# A nanobody against a helical Microgenomates protein

The starting design is a nanobody that lies across the helices of a bAvd-like domain-containing protein from the Microgenomates group. Every structure and outcome here is computed, and none is measured.

Target sequence: MGQKLDNITLDILELLFSVPASKDKVDILQQISTKIDLIKVLLRLAKDSQAIQNNKYLGLESILQEIGRMLGRWIRSTKQNSGQGQDKLL

Starting nanobody: EVQLVESGGGLVQPGGSLTLSCAASGFTVSDSFMAWYRQAPGKKRELVAAISSSDRAYYMDSVKGRFTISRDNAKNSVYLQMNSLRAEDTAVYYCARLDADGGPEISWGQGTLVTVSS

The predicted pose of the binder on its target:
């Protein structure tokens, strides 16, 4: 379980680093968001079943929340750059 | 201006070790996702290792246990310690910065060549 979660996290990171060169940034950002939603479910199940150590759970939870906040900012920024007229706070 | 300067590449025998360094300027490495990529001749550039702004490290499967990514915030630098090197590790290694706060932007260094050969 822990190795599977690490592999999914690495796939998410690889996708994140591919976004700047992507021609359809909104689409790939949505794919990443879906993968984050799925891995959050898997992480919760692994925690509840005690299939991972607590330090592993906390580390994965921390990085997924960091990615989620960044992804939200990137989605808003990408829609604004595509001419969708979205305001940014701050 | 964002700049990334890699160093430490060279020729090494199989089983040997190298430490790659990436000196950053124009941004603070502790605030960014930093990564090492590599590109072998005729192949796509691939993610080798990444380190988050909270110091959580990730590695591709083929380098786990052999490579260690680290960050020195005081020197504004990122490192890749490479041990037990194999011929398939031969590539140009690139330091990469992913902007965590702005839009989806990536900055690349010039690359440093690592050759693993007997």
């Amino acid at each position: 379980m822990g190795q599977k979660l690490d592999n999914i996290t690495l796939d998410i990171l690889e996708l994140l680093f591919s976004v700047p060169a992507s021609k359809d940034k909104v689409d790939i950002l949505q794919q990443i968001s879906t993968k984050i939603d799925l891995i959050k479910v898997l992480l919760r199940l692994a925690k509840d079943s005690q299939a991972i150590q607590n330090n592993k759970y906390l580390g994965l939870e921390s990085i997924l929340q960091e990615i989620g906040r960044m992804l939200g900012r990137w989605i808003r920024s990408t829609k604004q750059n595509s001419g969708q007229g979205q305001d940014k706070l701050l | 201006e964002v700049q990334l300067v890699e160093s430490g590449g060279g020729l090494v025998q199989p089983g040997g070790s190298l430490t790659l360094s990436c000196a950053a300027s124009g941004f603070t490495v502790s605030d960014s996702f930093m990564a090492w990529y590599r590109q072998a001749p005729g192949k796509k550039r691939e993610l080798v290792a990444a380190i988050s702004s909270s110091d959580r490290a990730y590695y591709m499967d083929s380098v786990k246990g052999r490579f260690t990514i680290s960050r020195d915030n005081a020197k504004n630098s990122v490192y890749l310690q490479m041990n037990s090197l194999r011929a398939e590790d031969t590539a140009v290694y690139y330091c990469a910065r992913l902007d965590a706060d702005g839009g989806p932007e990536i900055s690349w260094g010039q690359g440093t060549l690592v050759t693993v050969s007997s």

Numbering runs sequentially along each chain, without an antibody scheme. Binder F33 in the CDR1 loop and L98 in CDR3 cover a hydrophobic patch that includes target L13, F17, M70 and W74. In CDR2, S53 and S54 hydrogen-bond to target E66, while Y58 rests against target T9, L13 and I63.

All mutations are in the binder. Each variant is made from, and compared with, the template, meaning the best design so far.

## The hydrophobic patch and its borders

Problem: With M to L at position 34, G to W at 103 and P to W at 104, is the nanobody predicted to hold on as well as before?

Solution: No, far less well. Binder P104 originally sits against target V19, K25 and W74, while the other two positions make little contact. The variant has no reliable pose, perhaps because two tryptophans crowd this edge.

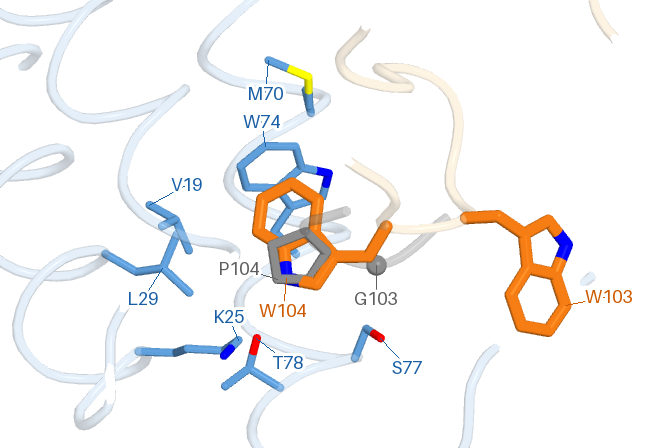
G to W at 103 and P to W at 104 are overlaid on the template's pose, with old side chains gray, new ones orange, and target residues including V19, K25 and W74 blue. These views use one predicted model apiece and draw its polar contacts as dashes; the text goes by what most predictions agree on, which may be fewer bonds.

Problem: Do S to D at position 53, Y to F at 58 and E to D at 105 give a stronger binder, a weaker one or no change?

Solution: A weaker predicted binder, with uncertain placement. Aspartate replaces a serine that hydrogen-bonds to target E66, so charge repulsion is plausible, although that mutation is not tested alone.

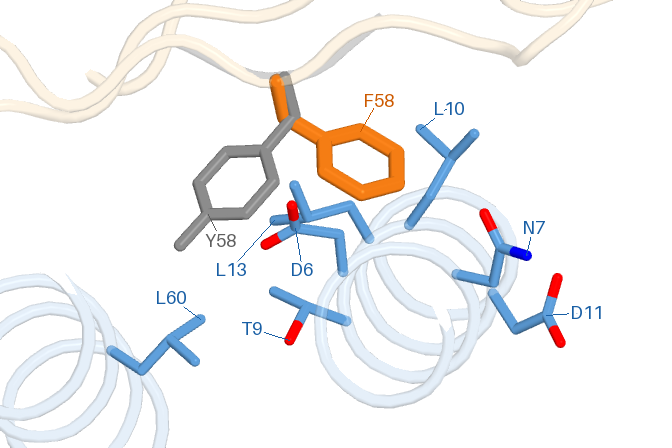
Y to F at 58 is overlaid on the template's pose near target T9, L10 and L13.

Problem: What is the binding consequence of F to N at position 33?

Solution: Greatly reduced predicted binding. The phenylalanine touches target L13, F17, I63, E66, I67 and M70. Small, polar asparagine probably cannot cover this mostly oily surface, and no dependable pose emerges.

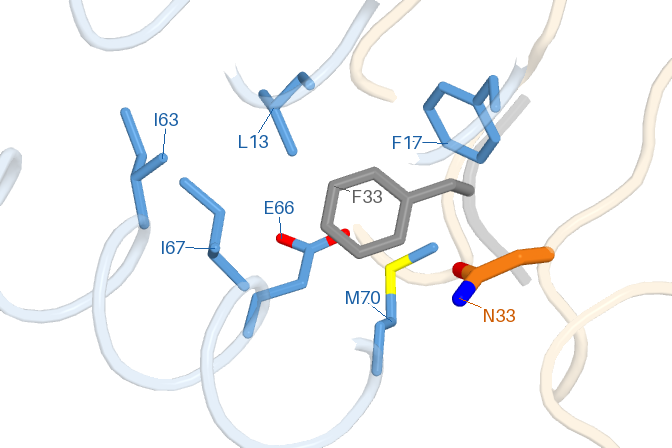
F to N at 33 is shown with target L13, F17, I63 and M70.

Problem: Would S to Y at position 52 be a gain or a loss for binding?

Solution: A predicted loss. Serine only grazes target I63 and E66. The variant cannot be placed confidently, possibly because there is little room for a ring.

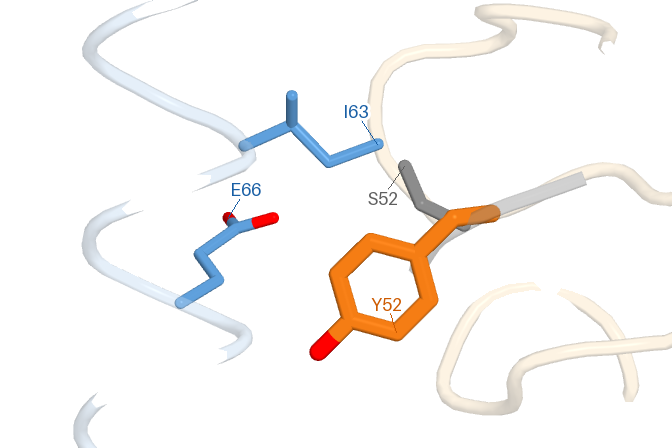
S to Y at 52 appears beside target I63 and E66.

Problem: Which way does binding move with S to K at position 54, L to K at 98 and G to F at 103?

Solution: Sharply downward in the prediction, with no settled pose. The mutations remove a serine bonded to target E66 and a leucine lying against target L16, F17, P20, M70 and W74. Burying a charge in the leucine's place may be especially costly.

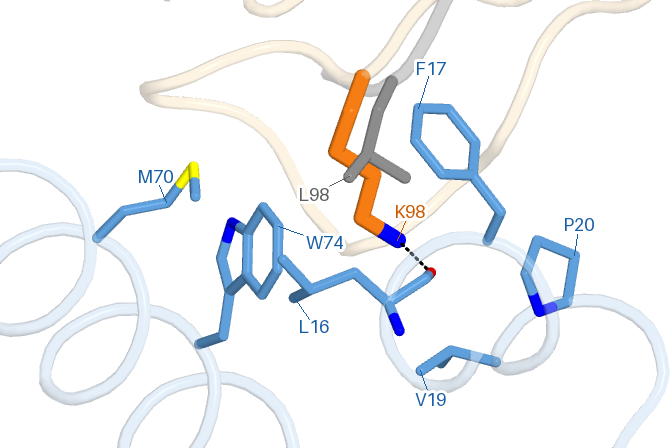
L to K at 98 is shown among target L16, F17, M70 and W74.

## The loops beside target E66 and W74

Problem: With S to D at position 52, D to L at 99 and G to A at 103, is the nanobody expected to hold on as well?

Solution: No, much less well, and its pose is unresolved. Binder D99 bonds to target W74 through its backbone, which leucine could also do. The new acid near target E66 is therefore one suspect, though the effects cannot be separated.

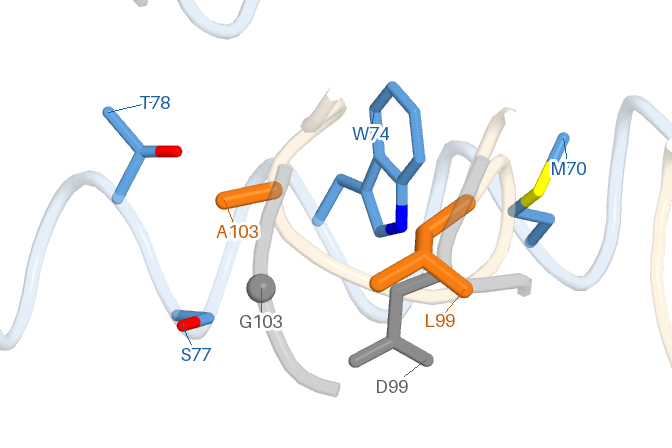
D to L at 99 and G to A at 103 are overlaid on the template's pose near target W74 and S77.

Problem: Do S to G at position 53, D to K at 99 and G to P at 103 make a stronger, weaker or unchanged binder?

Solution: A stronger predicted binder, which becomes the template. Position 53 loses its side-chain hydrogen bond to target E66 but keeps the backbone one, and position 99 keeps its backbone bond to target W74. Binder S52 now bonds to target E66 too. The proline makes little contact but may steady CDR3.

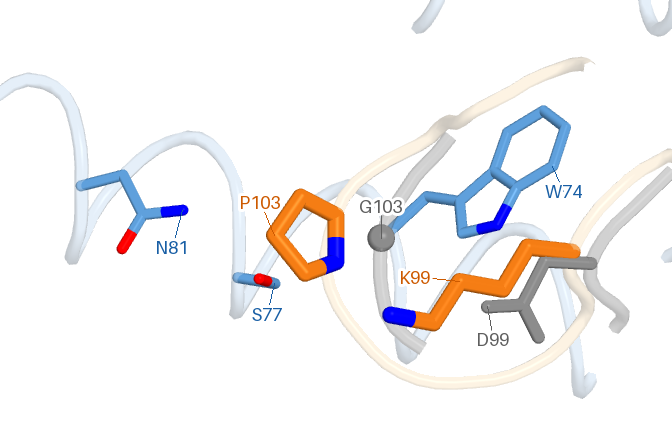
D to K at 99 and G to P at 103 appear with target W74, S77 and N81.

Problem: What follows for binding from M to Y at position 34, S to N at 52, L to I at 98 and E to L at 105?

Solution: Greatly reduced predicted binding, without a trustworthy pose. The mutations may disturb both the bond from binder S52 to target E66 and the fit of position 98 against target F17 and W74.

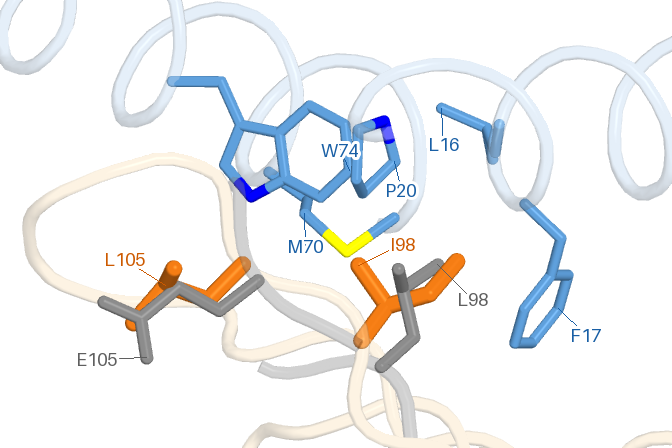
L to I at 98 and E to L at 105 are shown near target F17, P20 and W74.

Problem: Would F to I at position 33, R to S at 56 and G to K at 102 be a gain or a loss?

Solution: A large predicted loss. The variant gives up the ring on the hydrophobic patch and an arginine that hydrogen-bonds to target S62. With no reliable pose, the responsible mutation is unclear.

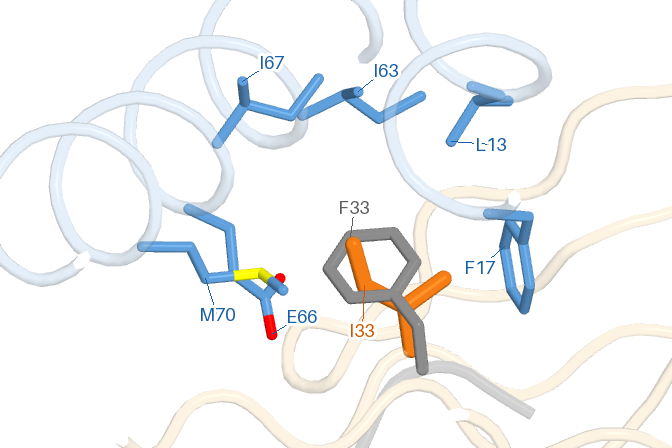
F to I at 33 appears among target L13, F17, I63 and M70.

Problem: In which direction does binding shift with S to Y at position 52, R to S at 56, L to Y at 98 and G to A at 102?

Solution: Steeply downward, as modelled, and the placement is uncertain. Side chains bonded to target E66 and S62 are replaced, and tyrosine may be too bulky for the leucine's site beside target F17.

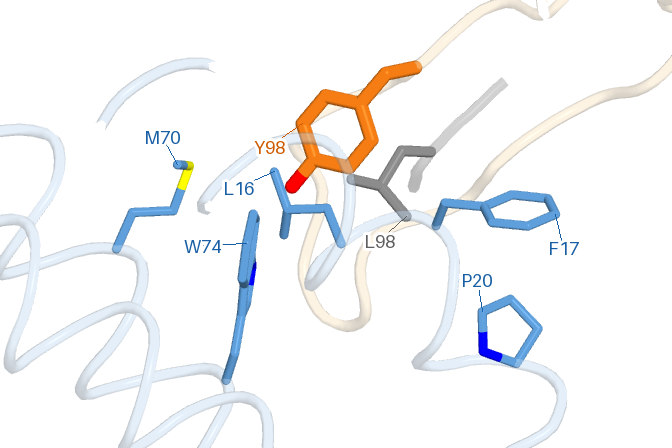
L to Y at 98 is drawn with target L16, F17 and W74.

## The aromatic contacts around target L13 and I63

Problem: With Y to F at position 58, is the nanobody predicted to hold on as well as before?

Solution: Yes, and even better, so this becomes the template. Both rings contact target T9, L13 and I63. Removing the hydroxyl probably suits these largely nonpolar surroundings, which suggests that the earlier loss involving this mutation came from its companions.

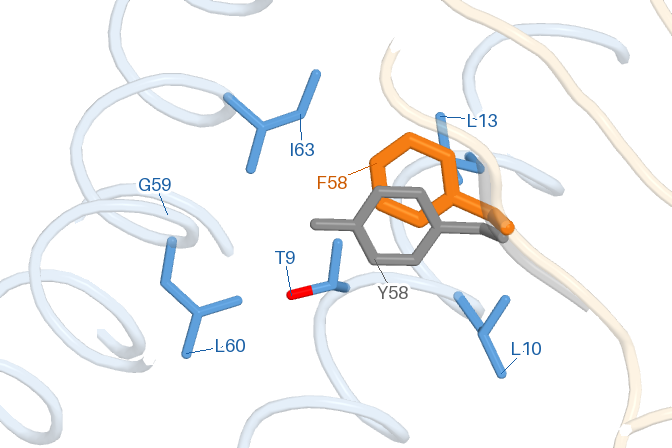
Y to F at 58 is shown beside target T9, L13 and I63.

Problem: Does F to I at position 33 alone give a stronger binder, a weaker one or no change?

Solution: A weaker predicted binder. Isoleucine still touches target L13, F17 and M70 but no longer reaches I63 or E66. Binder S52 and S54 also lose their hydrogen bonds to target E66, and new packing elsewhere apparently fails to compensate.

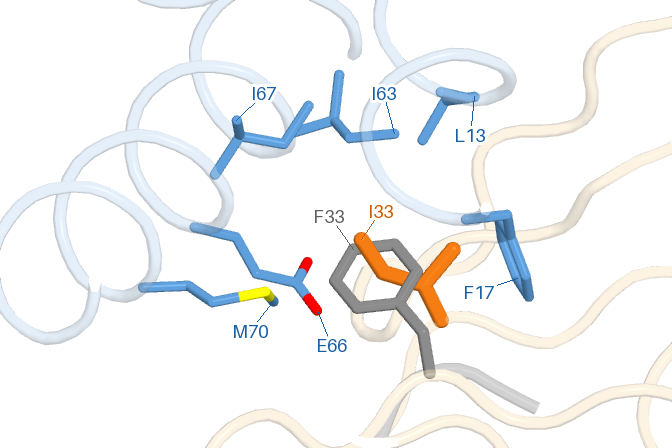
F to I at 33 is drawn with target L13, I63, E66 and M70.

## CDR3 and the rim of the interface

Problem: How is binding affected by L to I at position 98, A to D at 100 and G to Y at 102?

Solution: Predicted binding is greatly reduced. Yet binder I98 keeps the leucine's contacts, D100 gains a salt bridge to target R73, and Y102 hydrogen-bonds to target N81. The backbone bond to target W74 passes from binder K99 to D101. These contacts do not explain the loss.

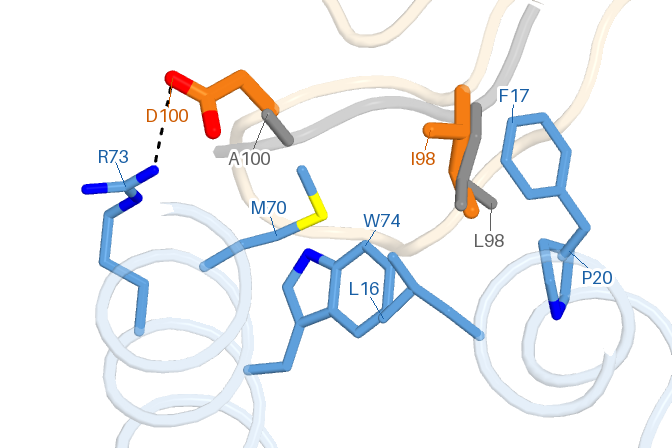
L to I at 98 and A to D at 100 appear with target F17, M70, R73 and W74.

Problem: Would R to S at position 56, K to D at 99 and I to V at 106 be a gain or a loss?

Solution: A predicted loss. Serine gives up the arginine's packing and hydrogen bond at target G59, which may contribute. Position 99 keeps its backbone bond, and valine still meets target F17 and P20.

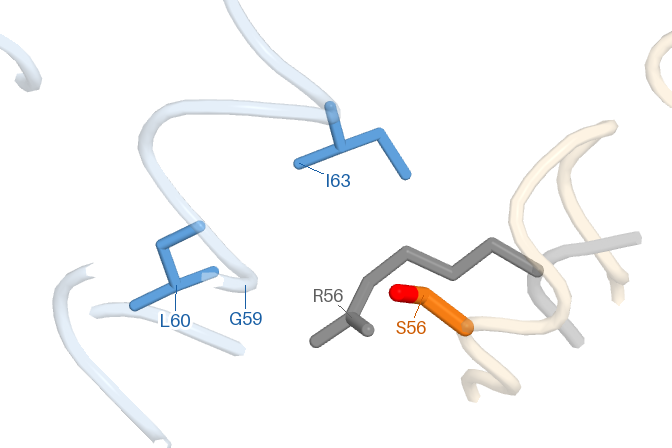
R to S at 56 is shown near target G59, L60 and I63.

Problem: Which way does binding move with K to D at position 99 alone?

Solution: Downward in the prediction. Both residues make the same backbone bond to target W74, so direct contacts do not explain the preference for lysine. Overall charge or loop shape may matter.

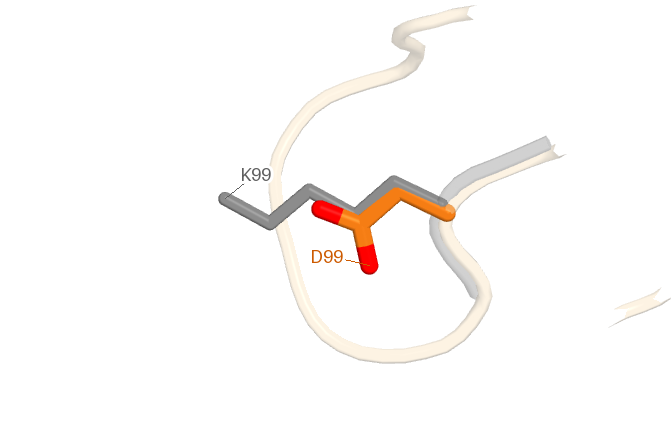
K to D at 99 is shown with no target residue close enough to draw.

## Across the binding loops

Problem: With F to D at position 58, D to P at 101 and P to R at 103, is the nanobody expected to hold on as well?

Solution: No, far less well, and no clear pose emerges. Aspartate is probably a poor substitute for a ring against target T9, L13 and I63. The other positions scarcely touch the target, but moving a proline could reshape CDR3.

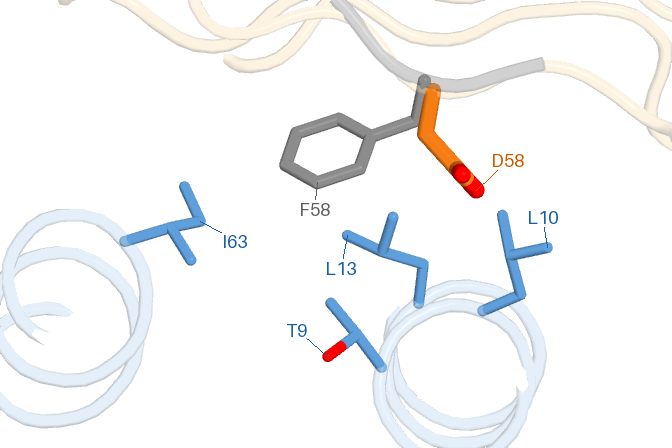
F to D at 58 is overlaid on the template's pose beside target T9, L13 and I63.

Problem: Do F to I at position 33, G to T at 53, A to P at 100 and I to V at 106 make a stronger, weaker or unchanged binder?

Solution: A stronger predicted binder, and the new template. Binder I33 packs only against target L13 and E66, and binder S52 and S54 again lose their bonds to E66. This time threonine adds its own hydrogen bond and packing there, possibly making up the deficit. Position 100 trades contact with target M70 for a backbone bond to target R73, while valine preserves contact with target F17 and P20. No single mutation can be credited.

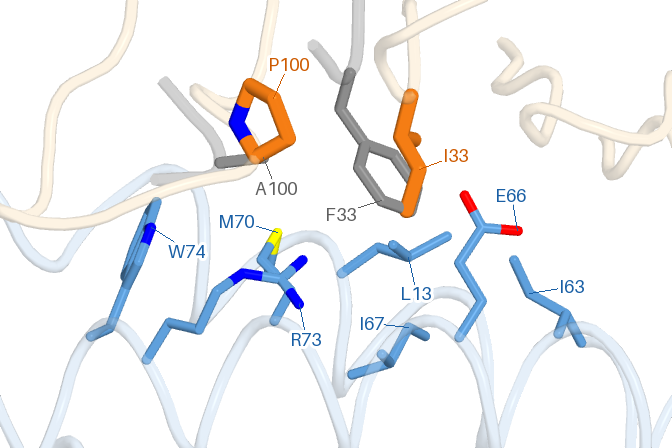
F to I at 33 and A to P at 100 appear with target L13, E66, M70 and R73.

Problem: What is the binding consequence of F to Y at position 58?

Solution: Reduced predicted binding. Tyrosine retains contact with target T9, L10 and I63 but loses D6 and L60. Again, the hydroxyl seems ill suited to this site.

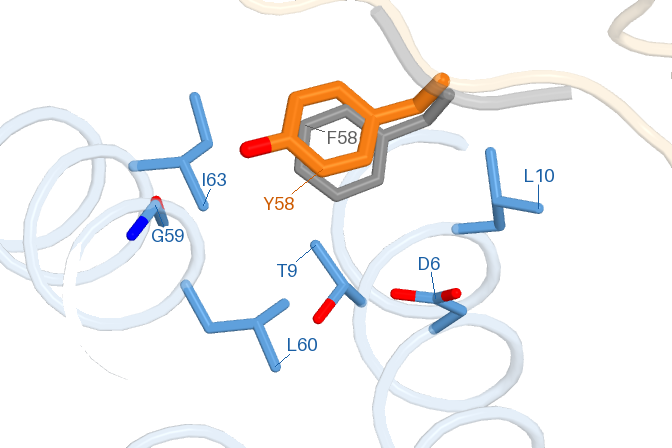
F to Y at 58 is shown among target D6, T9, L10, L60 and I63.

## The whole interface

The best design is predicted to bind far better than the start, with a confidently modelled interface. It carries F to I at position 33, S to T at 53, Y to F at 58, D to K at 99, A to P at 100, G to P at 103 and I to V at 106.

Final nanobody: EVQLVESGGGLVQPGGSLTLSCAASGFTVSDSIMAWYRQAPGKKRELVAAISTSDRAFYMDSVKGRFTISRDNAKNSVYLQMNSLRAEDTAVYYCARLKPDGPPEVSWGQGTLVTVSS

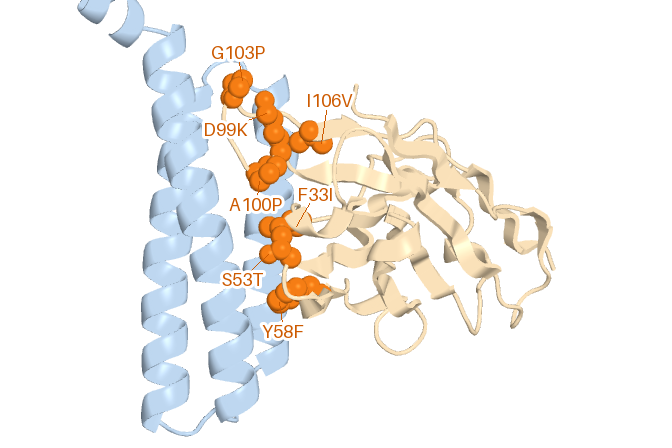
The final complex shows the target in pale blue and the binder in pale orange, with side chains that differ from the start as orange spheres.

The predictions favor a hydrophobic center, with binder L98, P104 and V106, helped by framework Y37 and W108, covering the surface around target F17, P20 and W74. At its border, binder T53 hydrogen-bonds to target E66, the CDR3 backbone bonds to target R73 and W74, and binder D101 forms a salt bridge with target R73.

Single mutations support phenylalanine over tyrosine at binder position 58, lysine over aspartate at 99, and serine over tyrosine at 52. Position 33 favors a hydrophobic side chain: phenylalanine wins when compared alone, and isoleucine appears in an improvement only alongside T53, P100 and V106.

The predictions disfavor polar asparagine at 33. Less certainly, because these mutations come in groups, they also argue against acids facing target E66, charges at binder 58 or 98, other replacements for L98, and bulky residues at 103 and 104.